Mutating a nanobody against a putative acetyltransferase from Massilia

The target was a putative acetyltransferase from Massilia, or possibly one domain of it: MTVPLQPADSRFAIERATREDQVLLFRMLQFYYFEATQWSGEDLLEDGLFESDPAGVASYCEPDGVDAAWLLKVDGHPAGVVLVELIPFEGGQIRELADLFVMPKYRGLGLAEAATRKIVPGHEGPWLVSVFRKDERALRYWQGAFARLPFRSVQPGPHHALFHQFIINGDVPD

The starting nanobody, numbered sequentially along its chain, was: QVQLQESGGGLVQAGGSLRLSCAASGNPHAINNMGWYRQAPGKEREFVAAIFKNGLTVYADSVKGRFTISRDNAKNTVYLQMNSLKPEDTAVYYCASLFDGYWGQGTQVTVSS

Predicted starting complex, target first:
């Protein structure tokens, strides 16, 4: 008995960006900044770009860099971006899922969840997720991901005026 | 281990402009995720603007279109350009890291009518 199964992840490519991807990454981030104007207050510049530093994109494309970008594609078409950063946190450092953006056309396919699963294997941590309080779509996504993905733990992070913060797979004291 | 030093405050007439600076030391990446906050006498500290490593900027509604946050990575410094200043902008302005709890000492901005 065969049902025509095309698992959503068979259509997805989720790959770490390289230096050849810098222009694509920069352009994809413009769409994220555009959507974010719903709560960011950022103005478009006279050249038609949002206030972003193109040099900053290069750090996400370095091989073996501490920062990374992951390009998300559906059926070969660019569909989204995930940014990962190593940031100072509580006297040390933590990896942060700094941004997760999926083009509206490709939402509802499970792409963000597939990307999260690949980037954060279930037992590895700690990871910080910071969700802008006004970004209700992102909050709904993460609430669903916390319920469905096999993380060891999800704990509230410190209170922050701009964010809901969550710590995934925090260390358990010995 | 991170130290933040604000400068550029002062007295200015309504409609004028000021540029605040926040110089960071102790960590070469200290300015990657930074914010400006302000506190007027008798009021709670409030968010003004933030800049993130990826270049995203975020502004409070009260300053949209008038204030611009920016940074110069070579100088390890974050700026707040404040245009079209109003008496209601009078406050002590603080820069702060967004994730690890470091604050500057503050710089006074006074806007006279």
């Amino acid at each position: 008995m065969t049902v025509p199964l095309q698992p959503a992840d068979s259509r997805f490519a989720i790959e770490r960006a390289t230096r050849e991807d810098q222009v694509l990454l920069f352009r994809m981030l413009q769409f994220y900044y555009f959507e974010a104007t719903q709560w960011s207050g950022e103005d478009l510049l006279e050249d038609g770009l949002f206030e972003s530093d193109p040099a900053g994109v290069a750090s996400y494309c370095e091989p073996d860099g501490v920062d990374a970008a992951w390009l998300l594609k559906v059926d070969g078409h660019p569909a989204g971006v995930v940014l990962v950063e190593l940031i100072p946190f509580e006297g040390g450092q933590i990896r942060e899922l700094a941004d997760l953006f999926v083009m509206p056309k490709y939402r509802g396919l499970g792409l963000a969840e597939a990307a999260t699963r690949k980037i954060v294997p279930g037992h590895e941590g700690p990871w910080l997720v910071s969700v802008f309080r006004k970004d209700e779509r992102a909050l709904r996504y993460w609430q669903g991901a916390f319920a469905r993905l096999p993380f060891r733990s999800v704990q509230p992070g410190p209170h922050h005026a701009l964010f809901h913060q969550f710590i995934i797979n925090g260390d358990v004291p010995d | 281990q991170v130290q933040l030093q604000e400068s550029g405050g002062g007295l200015v007439q309504a409609g004028g402009s000021l540029r605040l600076s926040c110089a960071a030391s102790g960590n070469p990446h200290a300015i990657n995720n930074m914010g400006w906050y302000r506190q007027a006498p008798g009021k709670e500290r409030e968010f003004v603007a933030a800049i993130f490593k990826n270049g995203l900027t975020v502004y409070a509604d009260s300053v949209k279109g008038r204030f611009t946050i920016s940074r110069d990575n070579a100088k390890n410094t974050v700026y707040l350009q404040m245009n079209s200043l109003k008496p209601e902008d009078t406050a002590v302005y603080y820069c702060a890291s967004l994730f690890d709890g470091y604050w500057g000492q503050g710089t006074q901005v006074t806007v006279s009518s």

All structures and outcomes described here were computed, and none rests on a binding measurement.

The first trial introduced F52Y and G55Y into CDR2 and gave a much poorer predicted binder than the starting design, which remained the template. The nanobody's Phe52 had rested against target Phe132 and Phe163, while Gly55 only grazed the surface. The variant could not be placed reliably, leaving the cause unresolved.

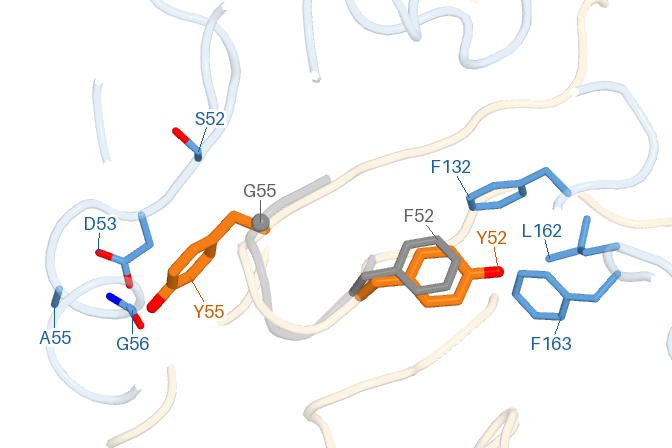
G55Y and F52Y are overlaid on the earlier pose near target Asp53, Phe132 and Phe163, with old side chains gray, new ones orange and target residues blue. Dashes in these pictures mark polar contacts in a single prediction; the text goes by what most predictions agree on, which may be fewer bonds.

Y59M in CDR2, with L98N in CDR3, produced a much poorer predicted binder. Both positions kept their backbone hydrogen bonds, to target Ser40 and His160 respectively. Met59, however, lost the tyrosine's packing against target Glu42, suggesting that backbone bonds alone were insufficient.

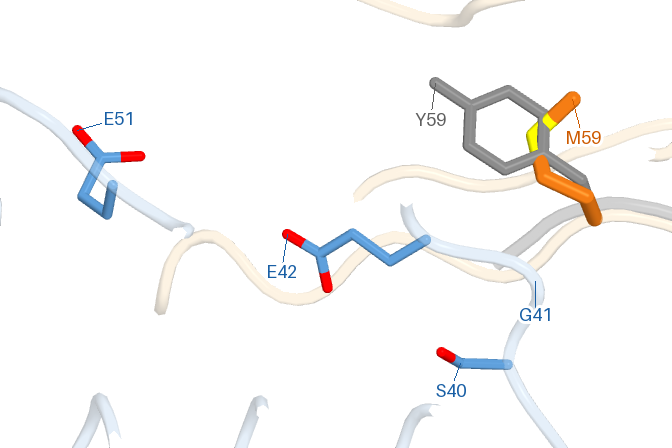
Y59M is shown beside target Ser40, Gly41 and Glu42.

With N54S and L56F in CDR2, the nanobody became a better predicted binder, and this variant became the template. Ser54 gave up the asparagine's contacts with target Leu83 and Asp99 but added a hydrogen bond to Tyr33. Phe56 left target Tyr32 and reached Ala36 and Ser40, staying among the rings of Tyr33, Trp39 and Phe132. Either mutation could have been responsible.

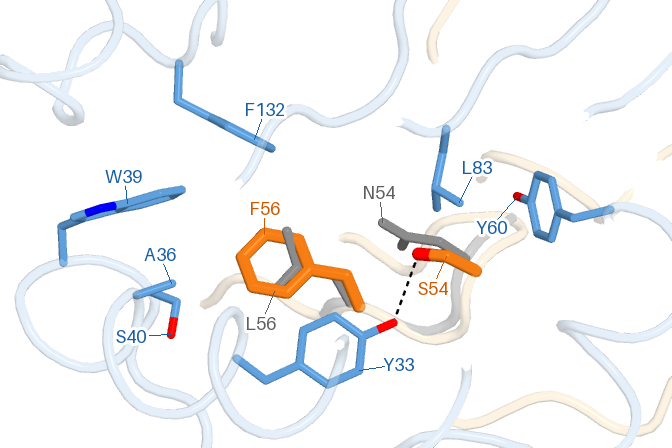
L56F and N54S are shown with target Tyr33, Ala36, Trp39 and Leu83.

F56W and L98I together made a much poorer predicted binder. Trp56 exchanged target Ser40 for Tyr32, and Ile98 added packing against Phe163 while retaining its backbone bond. These contacts did not explain so large a decline.

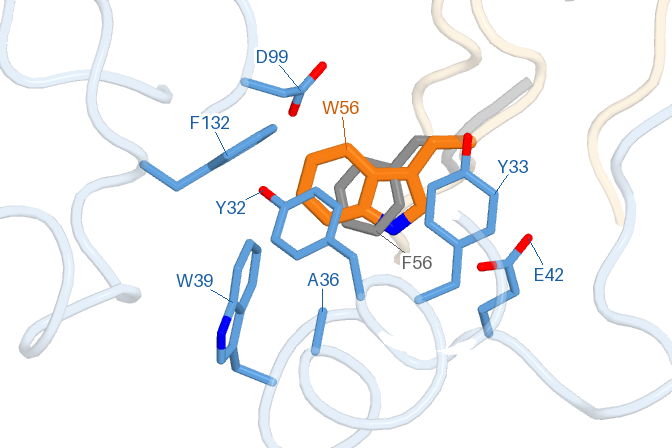
F56W is shown among target Tyr32, Tyr33, Trp39 and Phe132.

Pairing K53P with F56I, both in CDR2, yielded a much poorer predicted binder. No dependable pose emerged. Proline could not reproduce the salt bridge from Lys53 to target Asp67 and may have distorted the loop, although the branched isoleucine might also have fitted badly.

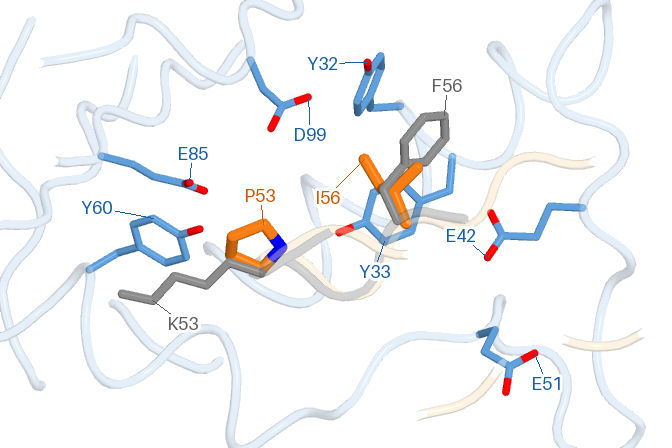
F56I and K53P are overlaid on the earlier pose near target Tyr33, Tyr60 and Glu85.

The variant carrying K53A and F56L was a poorer predicted binder. Ala53 lacked the bridge to target Asp67 and scarcely reached Glu85, plausibly leaving this acidic patch without a partner. Leu56 regained target Tyr32 but withdrew from Ala36, Trp39 and Ser40.

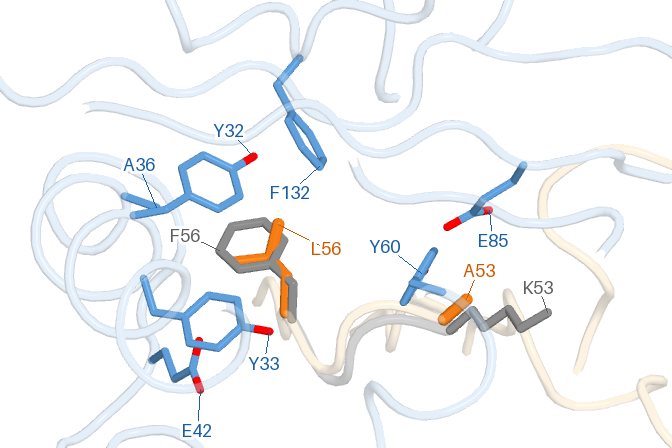
F56L and K53A are shown with target Tyr32, Tyr33, Tyr60 and Glu85.

V58Y in CDR2, combined with L98Y, resulted in a much poorer predicted binder. Tyr58 kept the valine's contacts with target Trp39 and Ser40 and extended to Phe132, Lys134 and Leu162. Tyr98 packed against target Leu162 but lost the backbone bond to His160, a loss that the broader packing may not have repaid.

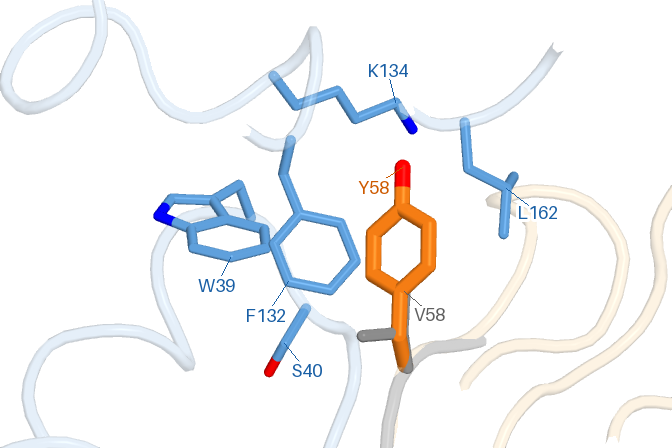
V58Y is shown with target Trp39, Ser40, Phe132 and Lys134.

F56L with Y59F left predicted binding essentially unchanged, and the template was retained. Leu56 touched only target Tyr33 and Phe132, while Phe59 preserved the tyrosine's contacts with Ser40, Gly41 and Glu42. Both the ring at 56 and the hydroxyl at 59 thus seemed dispensable, which implicated the loss of Lys53 in the earlier K53A variant.

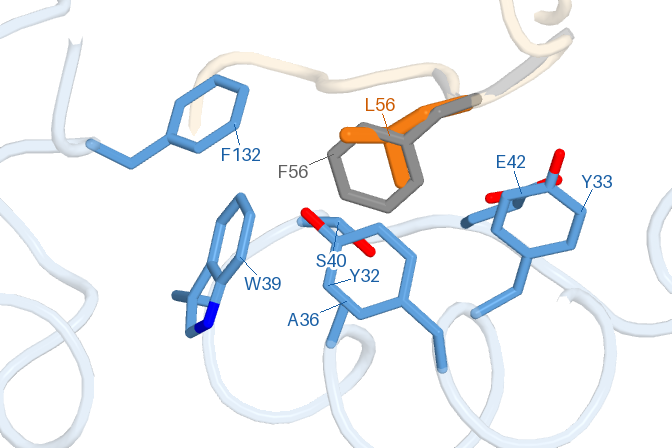
F56L is shown near target Tyr33, Trp39 and Phe132.

The next trial, V58N with Y59T, gave a much poorer predicted binder. Polar Asn58 traded target Trp39 for Phe132, and the short Thr59 no longer packed against Glu42. The nanobody's Thr57 also lost its hydrogen bond to that glutamate, so the hold on this target loop had probably loosened.

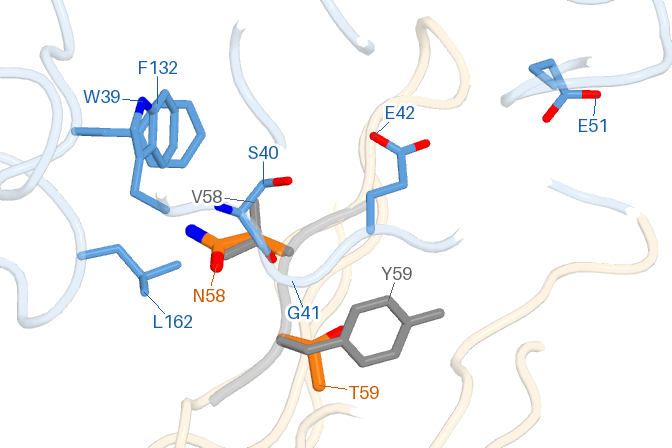
Y59T and V58N are shown beside target Trp39, Ser40 and Glu42.

Combining F56L with T57K in CDR2 produced a better predicted binder, which became the template. Leu56 again lay against target Tyr32, Tyr33 and Phe132. Where Thr57 had hydrogen-bonded to target Glu42, Lys57 formed salt bridges with Glu42 and Glu51. Since F56L had accompanied no improvement before, a positive charge facing these acidic residues was the likelier source of the gain.

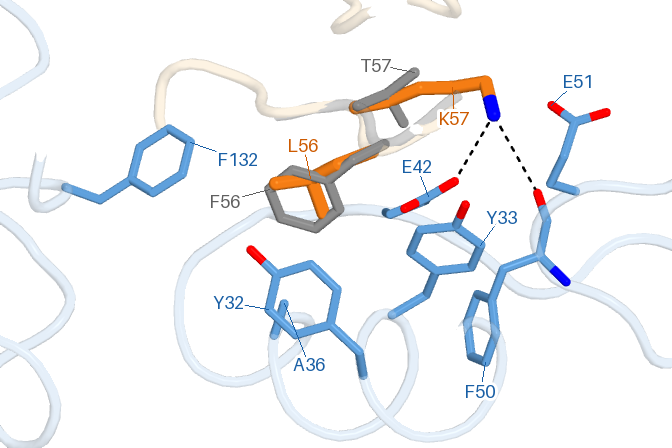
F56L and T57K are shown with target Tyr33, Glu42, Glu51 and Phe132.

L56R and Y59T made the nanobody a poorer predicted binder. Arg56 hydrogen-bonded to target Tyr32 and bridged to Glu42, but abandoned Phe132. Thr59 lost the backbone bond to target Ser40 and the packing along Gly41 and Glu42. The added charge apparently did not compensate.

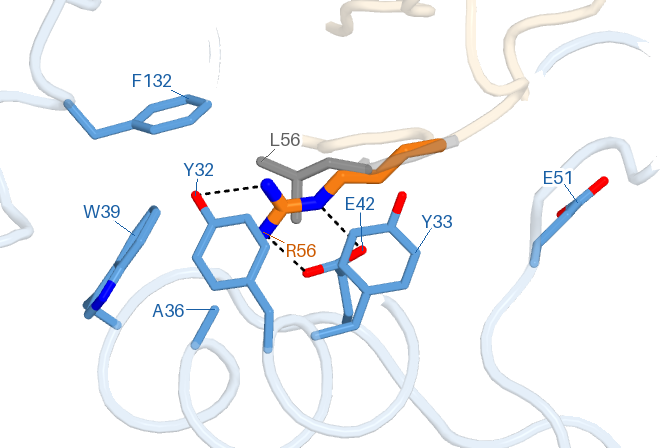
L56R is shown near target Tyr32, Tyr33 and Glu42.

A poorer predicted binder followed from G55I and Y59R. Ile55 packed against target Glu51 and Gly56, where glycine had made little contact. Arg59 kept the backbone bond and formed salt bridges with target Glu42 and Asp43, but Lys57 lost its own bridge to Glu42. The two cations may have competed, or the bulk at 55 may have shifted the loop.

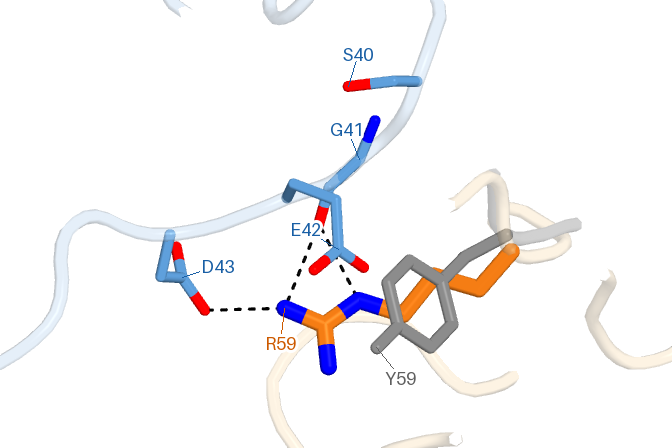
Y59R is shown beside target Gly41, Glu42 and Asp43.

F52M with S54V gave a better predicted binder and supplied the new template. Met52 preserved the packing against target Phe132 and Phe163. Val54 kept the serine's backbone bonds to target Tyr33 and Tyr60 and added packing against Leu29, Leu83 and Asp99. Filling this partly hydrophobic site plausibly helped, although the valine was not tested alone. Lys57 now bridged only to target Glu51.

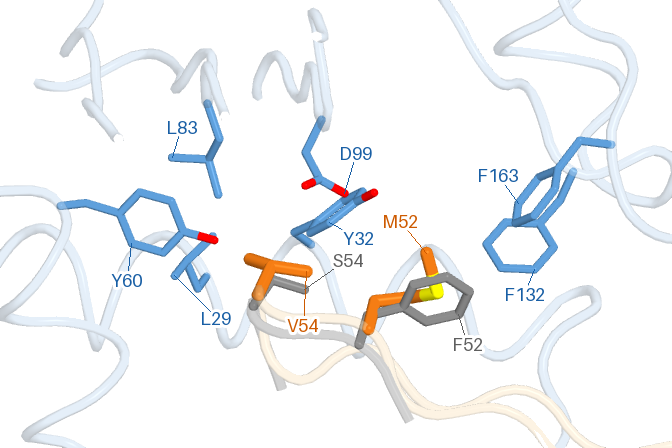
S54V and F52M are shown with target Leu29, Leu83, Phe132 and Phe163.

The variant with V54T and V58Y was a poorer predicted binder. Thr54, similar in shape to valine but more polar, lost target Leu29 and Asp99 and the backbone bond to Tyr60, consistent with a nonpolar preference here. Tyr58 reached target Lys134, but the backbone bond from Tyr59 to that lysine disappeared.

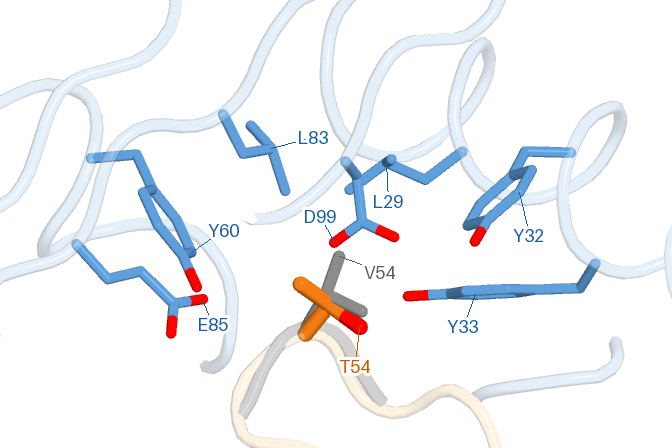
V54T is shown among target Leu29, Tyr60, Leu83 and Asp99.

K53H together with G55Y yielded a poorer predicted binder. His53 hydrogen-bonded to target Tyr60 but lacked the lysine's bridge to Asp67 and its bond to Ser59, as might be expected of a shorter, largely neutral side chain. Tyr55 added packing against target Glu51 and Gly56, while Lys57 stopped packing against Glu51.

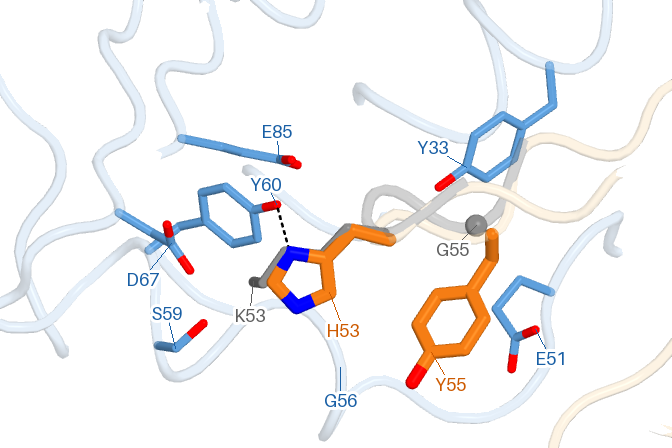
K53H and G55Y are shown with target Glu51, Tyr60, Asp67 and Glu85.

The best design, a much better predicted binder than the start, carried the net mutations F52M, N54V and T57K: QVQLQESGGGLVQAGGSLRLSCAASGNPHAINNMGWYRQAPGKEREFVAAIMKVGLKVYADSVKGRFTISRDNAKNTVYLQMNSLKPEDTAVYYCASLFDGYWGQGTQVTVSS

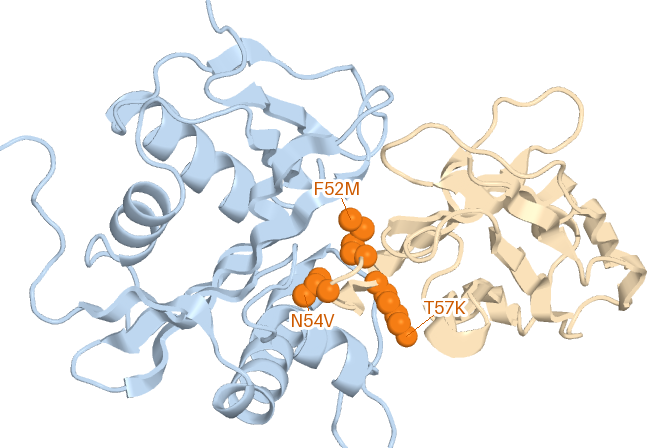
The final complex is shown with the target pale blue, the nanobody pale orange and side chains differing from the start as orange spheres.

The predictions favored an interface carried mainly by CDR2, with nonpolar packing flanked by positive charges. On the nanobody, they favored methionine or phenylalanine at 52 against target Phe132 and Phe163, valine at 54 against Leu29 and Leu83, leucine or phenylalanine at 56, and valine at 58 beside Trp39. Lysines suited position 53, facing target Asp67, and position 57, facing Glu42 and Glu51. An aromatic ring at 59 suited the target loop from Ser40 to Glu42. In CDR3, Leu98 held target His160 through a backbone bond, while the untested Phe99 and Asp100 packed against Ile87 and Pro88.

The predictions argued against replacing the nanobody's Lys53 or Leu98, enlarging Gly55, placing tryptophan or arginine at 56, tyrosine or asparagine at 58, or removing the ring at 59. Because mutations were always tested in pairs, each preference remained an inference.